# Replacements in a minibinder designed against a DUF4440 domain-containing protein

The target was a DUF4440 domain-containing protein from Alphaproteobacteria.

Target sequence: MEKDVAALFDRYAASMNRALAGRADVDEAARLYAPCYIAASPEGLMTGVNDEALKQALSQGFRHYRDTGAREMRVDRVDLTPLGPDHCVAHVAWSATYARADGTTEVLAFTVHYFVRRDDAGVRVFGWVSGDEQALLREHGLG

Starting binder sequence: DKILERQAEAIERLLEKHAGKVPGDGMIFEFNYRGLQFLLRLKKVNKEDPETARRLAQRVYDAVARYRRDNADKLDDSFKKYLDEFLAEADKYR

A model of the two together, with the target as the first chain:
């Protein structure tokens, strides 16, 4: 479990970084997710399925991050809370490097909690609980 | 078409819930997701029942256009562009 989840988030970061470099592969990104998912944040809760609408939401999210100046995403730490043999919560500490208009950079840190399931197809995200990362950007003059 | 009508209602509720607020990543993600669901279904319904497609396209167009107009000072340029792209696509069916 631990090694497979670490590898999952290595792939997640690599996928994000390809997208930030203008080389997004939304089919690859969508394969990080289970057939269905729950997304939660301070703004609310929704459910969805892993279909073309998820790919659109991922594509537009990548575009939004690039437009606001994001240049690199890095996984700093993955801590696991096991939920039996085939499920866990991955507490992932991210660092995002942003370019400001004046040419300086800033690193913003935040945590997302991912629900992860292992099955015959491998390990994939089936839900997440995030913070208000747009508010964090605004606090640093980046949004 | 009951699916298309439920999708239209989901978009309206999302926009109403977030009216007057600065949208965060969660609201933007949900709109992008639900917006494409609606547009893909709208295209399918238009082939079989263009009157229903026109009615629901008009309904969602009006809701999104009102949201875009009334909340413009809360929206960043990137999300404004997506809303404008959504409106242009829905406009083809109304």
């Amino acid at each position: 479990m631990e090694k497979d989840v670490a590898a999952l988030f290595d792939r997640y970061a690599a996928s994000m970084n390809r997208a930030l470099a203008g080389r997004a592969d939304v089919d690859e990104a969508a394969r990080l997710y289970a057939p269905c998912y729950i997304a939660a944040s301070p703004e609310g809760l929704m459910t969805g399925v892993n279909d073309e609408a998820l790919k659109q939401a991922l594509s537009q999210g990548f575009r939004h991050y690039r437009d606001t100046g994001a240049r690199e995403m890095r996984v700093d730490r993955v801590d696991l809370t096991p939920l039996g043999p085939d499920h866990c919560v991955a507490h992932v500490a991210w660092s995002a490097t942003y370019a400001r208009a004046d040419g300086t950079t800033e690193v913003l840190a935040f945590t997302v909690h991912y629900f992860v399931r292992r099955d015959d197809a491998g390990v994939r995200v089936f839900g997440w609980v995030s913070g208000d990362e747009q508010a964090l950007l605004r606090e640093h003059g980046l949004g | 078409d009951k699916i298309l009508e439920r999708q239209a209602e989901a978009i309206e509720r999302l926009l109403e819930k977030h009216a007057g607020k600065v949208p965060g990543d969660g609201m933007i993600f949900e709109f992008n997701y639900r917006g494409l669901q609606f547009l893909l279904r709208l295209k399918k319904v238009n082939k079989e029942d263009p009157e229903t497609a026109r009615r629901l396209a008009q309904r969602v167009y009006d809701a999104v256009a009102r949201y875009r107009r009334d909340n413009a000072d809360k929206l960043d340029d990137s999300f404004k562009k997506y809303l404008d792209e959504f409106l242009a696509e829905a406009d083809k069916y109304r």

All structures, and all gains, losses and neutral effects, were computational estimates rather than measurements.

## Y to P at position 33 and L to M at position 36

With these replacements, predicted affinity fell far below that of the starting design. In the binder's second helix, Y33 had rested against target M46, G48, A53 and L54 and hydrogen-bonded to the V49 backbone, while L36 had met target E52, A53 and Q56. No reliable binding mode emerged. Proline removes the ring and disrupts helices, but its effect was not isolated.

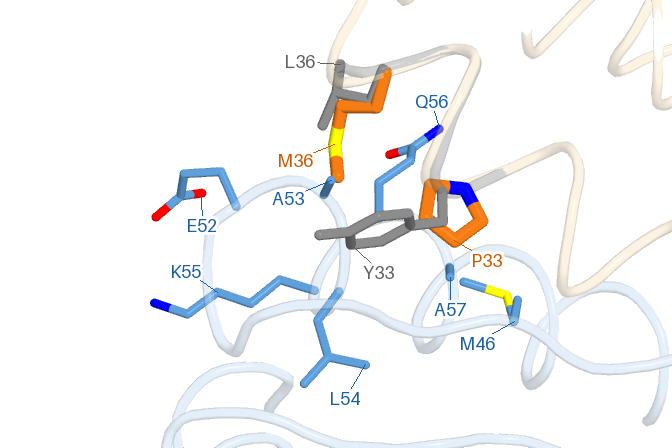
Binder replacements at positions 33 and 36, overlaid on the earlier pose, with old side chains gray, new ones orange and target residues, including M46, A53 and Q56, blue. Each close-up shows one of several predicted models, with close polar atoms joined by dashes; only those that persist from model to model count as bonds in the text.

## E to T at position 30

The model suggested that this replacement lowered affinity. Both side chains lay against target M46, so the contacts left the decline unexplained. Threonine's lack of charge or weaker helix preference may have mattered.

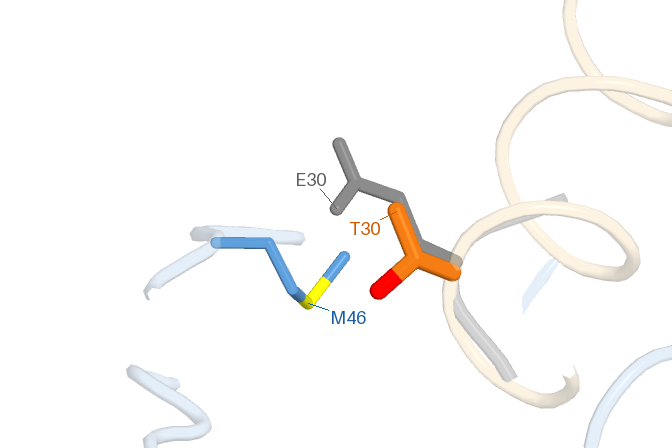
E to T at binder position 30, beside target M46.

## N to L at position 32 and D to S at position 76

In the calculations, this pair appeared to compromise binding severely. Binder N32 had touched target A57 and Q60, and D76, in a loop, had hydrogen-bonded to target H64. The complex could not be modelled reliably, and neither replacement could be singled out.

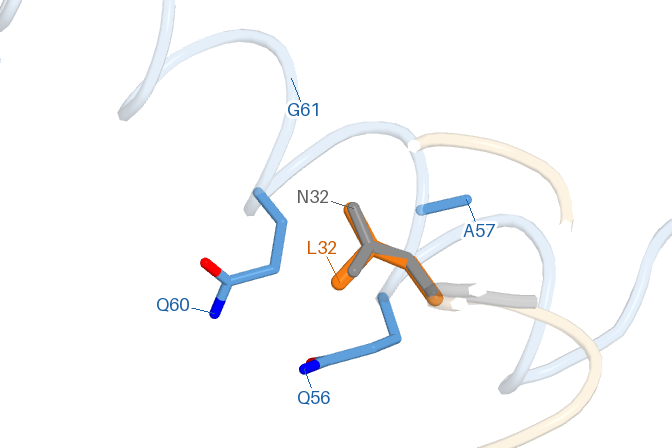
N to L at binder position 32, overlaid on the earlier pose near target A57 and Q60.

## E to V at position 30 and K to W at position 81

Relative to the best design so far, predicted affinity was greatly reduced. Binder E30 had contacted target M46, whereas K81, in the fourth helix, had only grazed target R63. Both charges gave way to hydrophobic groups, and no dependable pose remained to show which mattered.

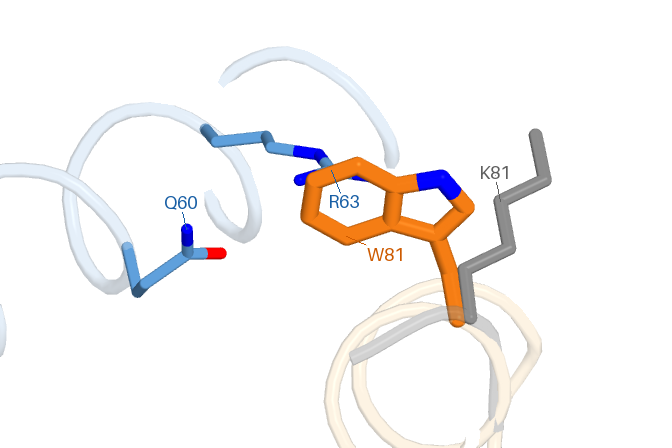
K to W at binder position 81, overlaid on the earlier pose near target Q60 and R63.

## Y to I at position 82

Modelling indicated that isoleucine left affinity lower than before. Binder Y82 had leaned on target Q60, but I82 scarcely reached Q60 or R63, suggesting that a branched chain substituted poorly for the ring. Binder Q37 and L40 gained contact with target A53, while D76 lost its hydrogen bond to target H64.

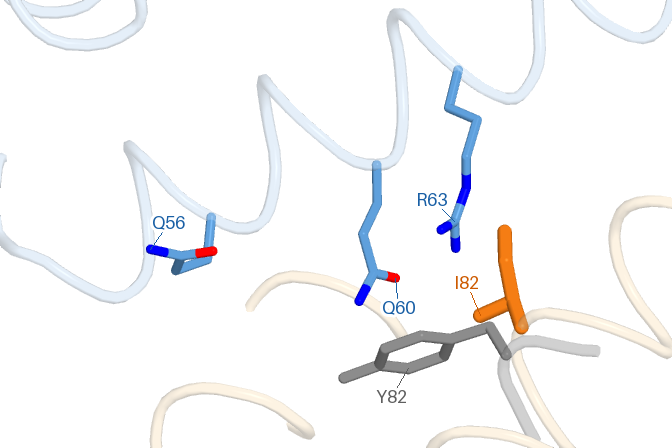
Y to I at binder position 82, with target Q56, Q60 and R63.

## Y to V at position 33 and L to Y at position 40

These replacements appeared to weaken computed binding greatly, and no convincing complex was found. Binder L40 had been only marginally in contact with target E52. Valine probably could not fill the space of Y33 between target M46 and L54, and it has no hydroxyl to offer V49, although Y40 may also have contributed.

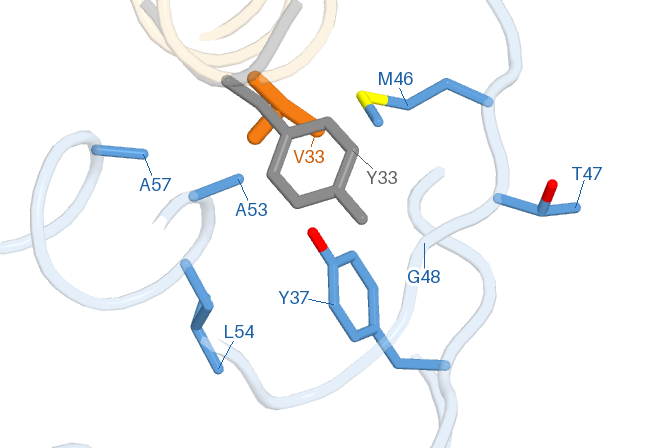
Y to V at binder position 33, near target M46, G48, A53 and L54.

## E to P at position 30

With proline here, predicted affinity dropped sharply. Contact with target M46 persisted, and binder D25 and I28 gained contacts with target E133 and Q134, respectively. However, hydrogen bonds from the binder's M27 backbone to target E43 and from D76 to target H64 disappeared. Proline plausibly distorted the start of the second helix.

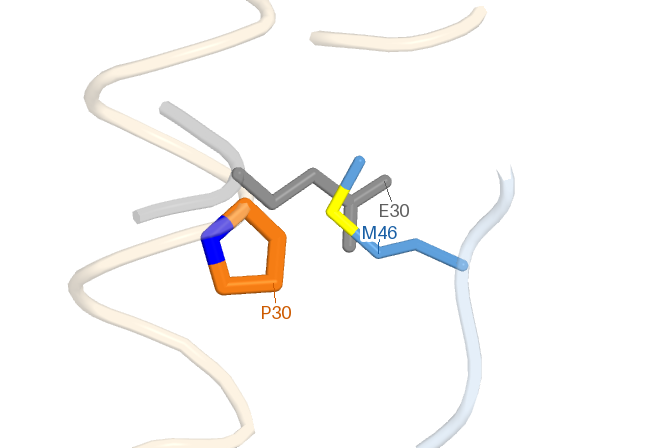
E to P at binder position 30, beside target M46.

## E to L at position 30

The model suggested much lower affinity with leucine and gave no trustworthy pose. Leucine favors helices and might have seemed a natural partner for target M46. The result hinted that glutamate supplied something beyond packing, perhaps its charge.

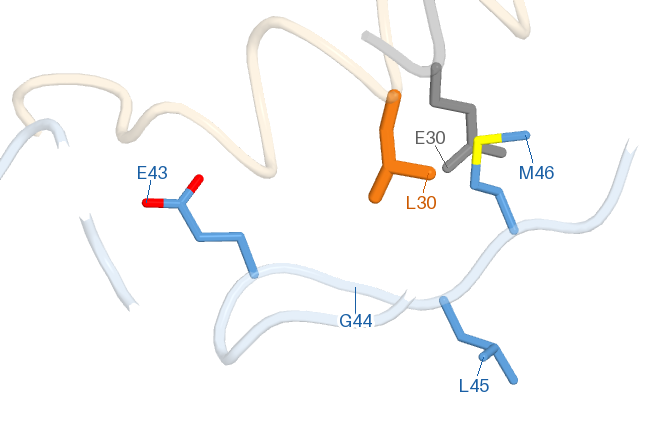
E to L at binder position 30, near target E43, G44, L45 and M46.

## F to H at position 29

In the calculations, histidine appeared to impair binding severely. Binder F29 had nestled among target Y37, M46, L54, A57 and W128, whereas the variant could not be placed with confidence. A smaller, polar ring presumably suited this hydrophobic pocket poorly.

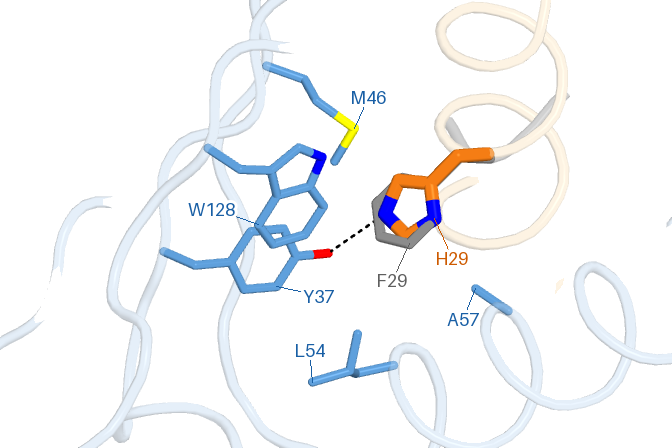
F to H at binder position 29, among target Y37, M46, L54, A57 and W128.

## L to H at position 36

Compared with the best design so far, predicted affinity rose greatly. Binder H36 kept leucine's contacts with target A53 and Q56, while binder L40 took over the contact with target E52. Binder D25 lost a hydrogen bond to target Y65. A flat ring may have fitted this partly polar surface better, though the contacts did not explain so large a gain. H36 was carried forward.

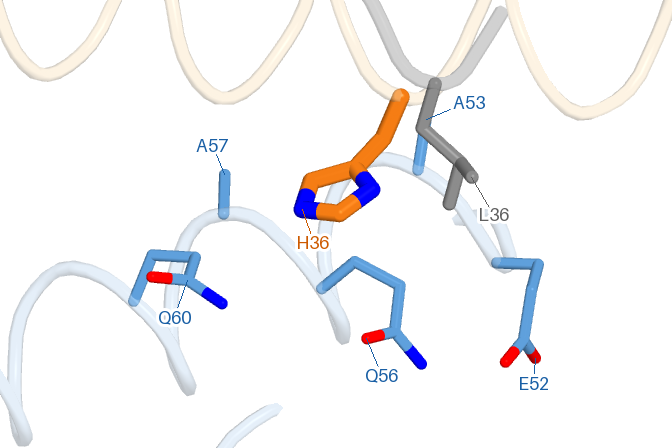
L to H at binder position 36, near target E52, A53 and Q56.

## V to E at position 22 and E to M at position 85

Modelling placed this pair's affinity far below that of the H36 design. In the binder loop, E22 kept valine's contact with target R138 and added a salt bridge. In the fourth helix, M85 gave up glutamate's salt bridge to target R63 and only brushed Q60. The bridges were possibly unequal in value, but the replacements were not tested separately.

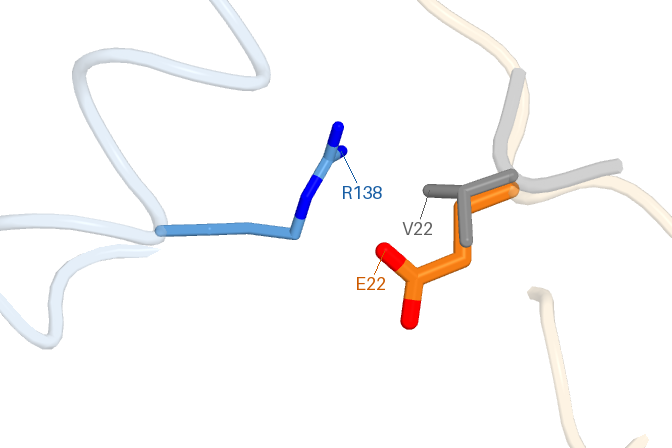
V to E at binder position 22, beside target R138.

## G to Y at position 24 and M to K at position 27

Together, these appeared to reduce computed binding greatly. The binder backbone at both positions had hydrogen-bonded to target E43. Y24 still bonded to E43 and touched target E133 and Q134, but K27 merely lay against E43. Hydrogen bonds from binder G26 to E43 and from D25 to Q134 also vanished, suggesting a disturbed backbone fit.

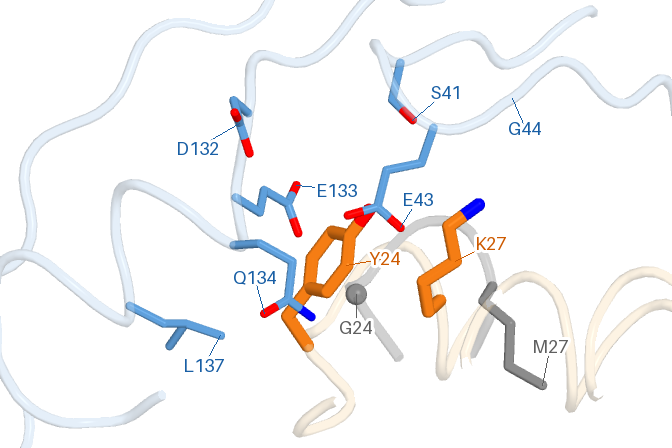
G to Y at binder position 24 and M to K at position 27, near target E43, E133 and Q134.

## Y to H at position 82

Predicted affinity was essentially neither raised nor lowered. Binder H82 preserved the contact with target Q60 and also reached H64, consistent with a ring sufficing here. Y82 was retained.

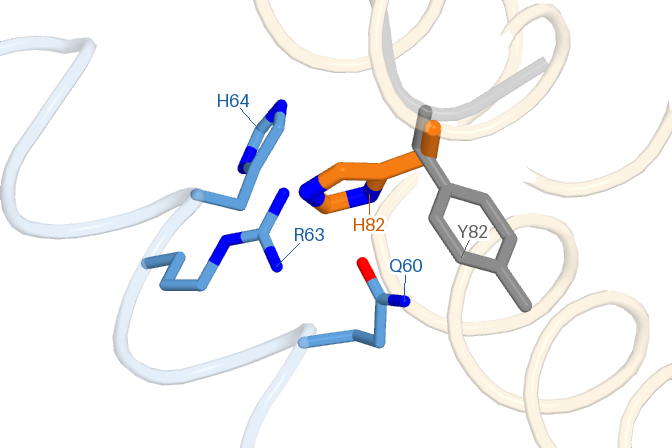
Y to H at binder position 82, with target Q60, R63 and H64.

## G to R at position 26 and E to Q at position 30

The model suggested that this pair left affinity far lower. Binder R26 hydrogen-bonded to target S130 but lacked glycine's backbone bond to E43. Q30 still met target M46, without glutamate's charge. Either change could have been responsible.

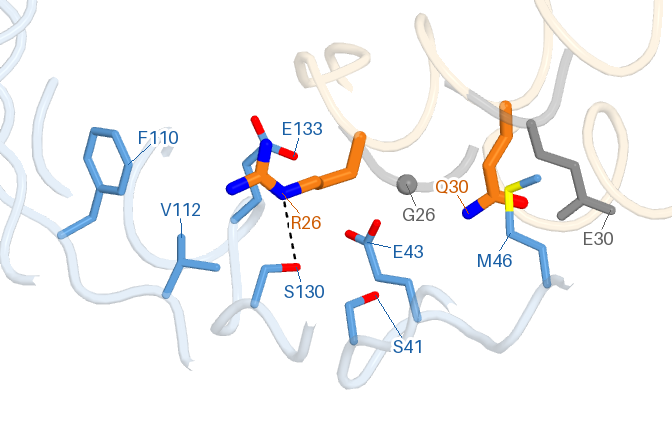
G to R at binder position 26 and E to Q at position 30, near target E43, M46 and S130.

## S to N at position 78 and Y to F at position 82

In the calculations, these replacements appeared roughly neutral. Binder N78 stayed against target H64 but hydrogen-bonded to T68 instead of D67. F82 contacted target Q60, R63 and H64, suggesting that the tyrosine hydroxyl was dispensable. Binder D76 lost its bond to H64. Neither replacement was kept.

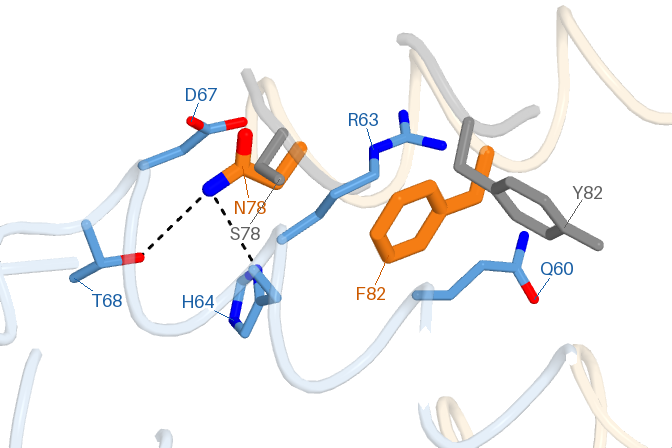
S to N at binder position 78 and Y to F at position 82, near target Q60, H64, D67 and T68.

## P to L at position 23 and H to W at position 36

Relative to the best design so far, predicted affinity was raised. Binder P23 had only skimmed target E43, Q134 and R138, whereas the L23 backbone hydrogen-bonded to R138. W36 remained against target A53 and Q56. Binder D25 gained hydrogen bonds involving target E43 and Q134, though it approached the like-charged D132. A freer loop or a broader ring may have helped, and both replacements were kept.

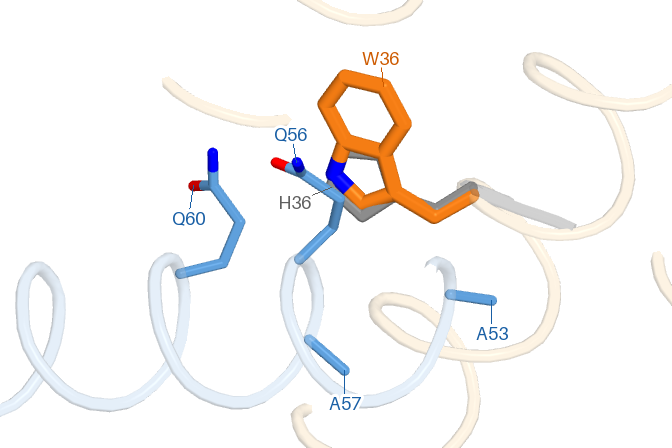
H to W at binder position 36, near target A53, Q56, A57 and Q60.

## Final design and preferences of the target

The best design overall carried P to L at position 23 and L to W at position 36. Its interface was confidently modelled, and its predicted affinity far exceeded that of the starting design.

Final binder sequence: DKILERQAEAIERLLEKHAGKVLGDGMIFEFNYRGWQFLLRLKKVNKEDPETARRLAQRVYDAVARYRRDNADKLDDSFKKYLDEFLAEADKYR

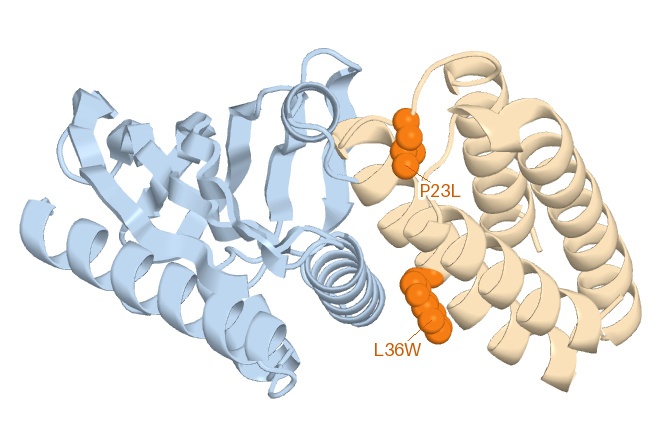
The final complex, with the target pale blue, the binder pale orange and side chains differing from the start as orange spheres.

The predictions favored large aromatic side chains on the binder's second helix: F29 in the hydrophobic pocket lined by target Y37, M46, L54 and W128, and Y33 beside it, bonded to the target V49 backbone. Binder position 36 did best with histidine or, alongside L23, tryptophan against target A53 and Q56. Glutamate outperformed every alternative tried at position 30, for reasons the contacts did not reveal.

Around this core, the predictions favored a binder backbone at positions 24 to 27 that hydrogen-bonded to target E43, a ring at position 82 against target Q60 and, less certainly, acidic residues at positions 76 and 85 facing target H64 and R63. They disfavored proline within the second helix, a polar ring at position 29 and, on the evidence of paired replacements only, small residues at position 33 or bulky ones in place of G24 and G26.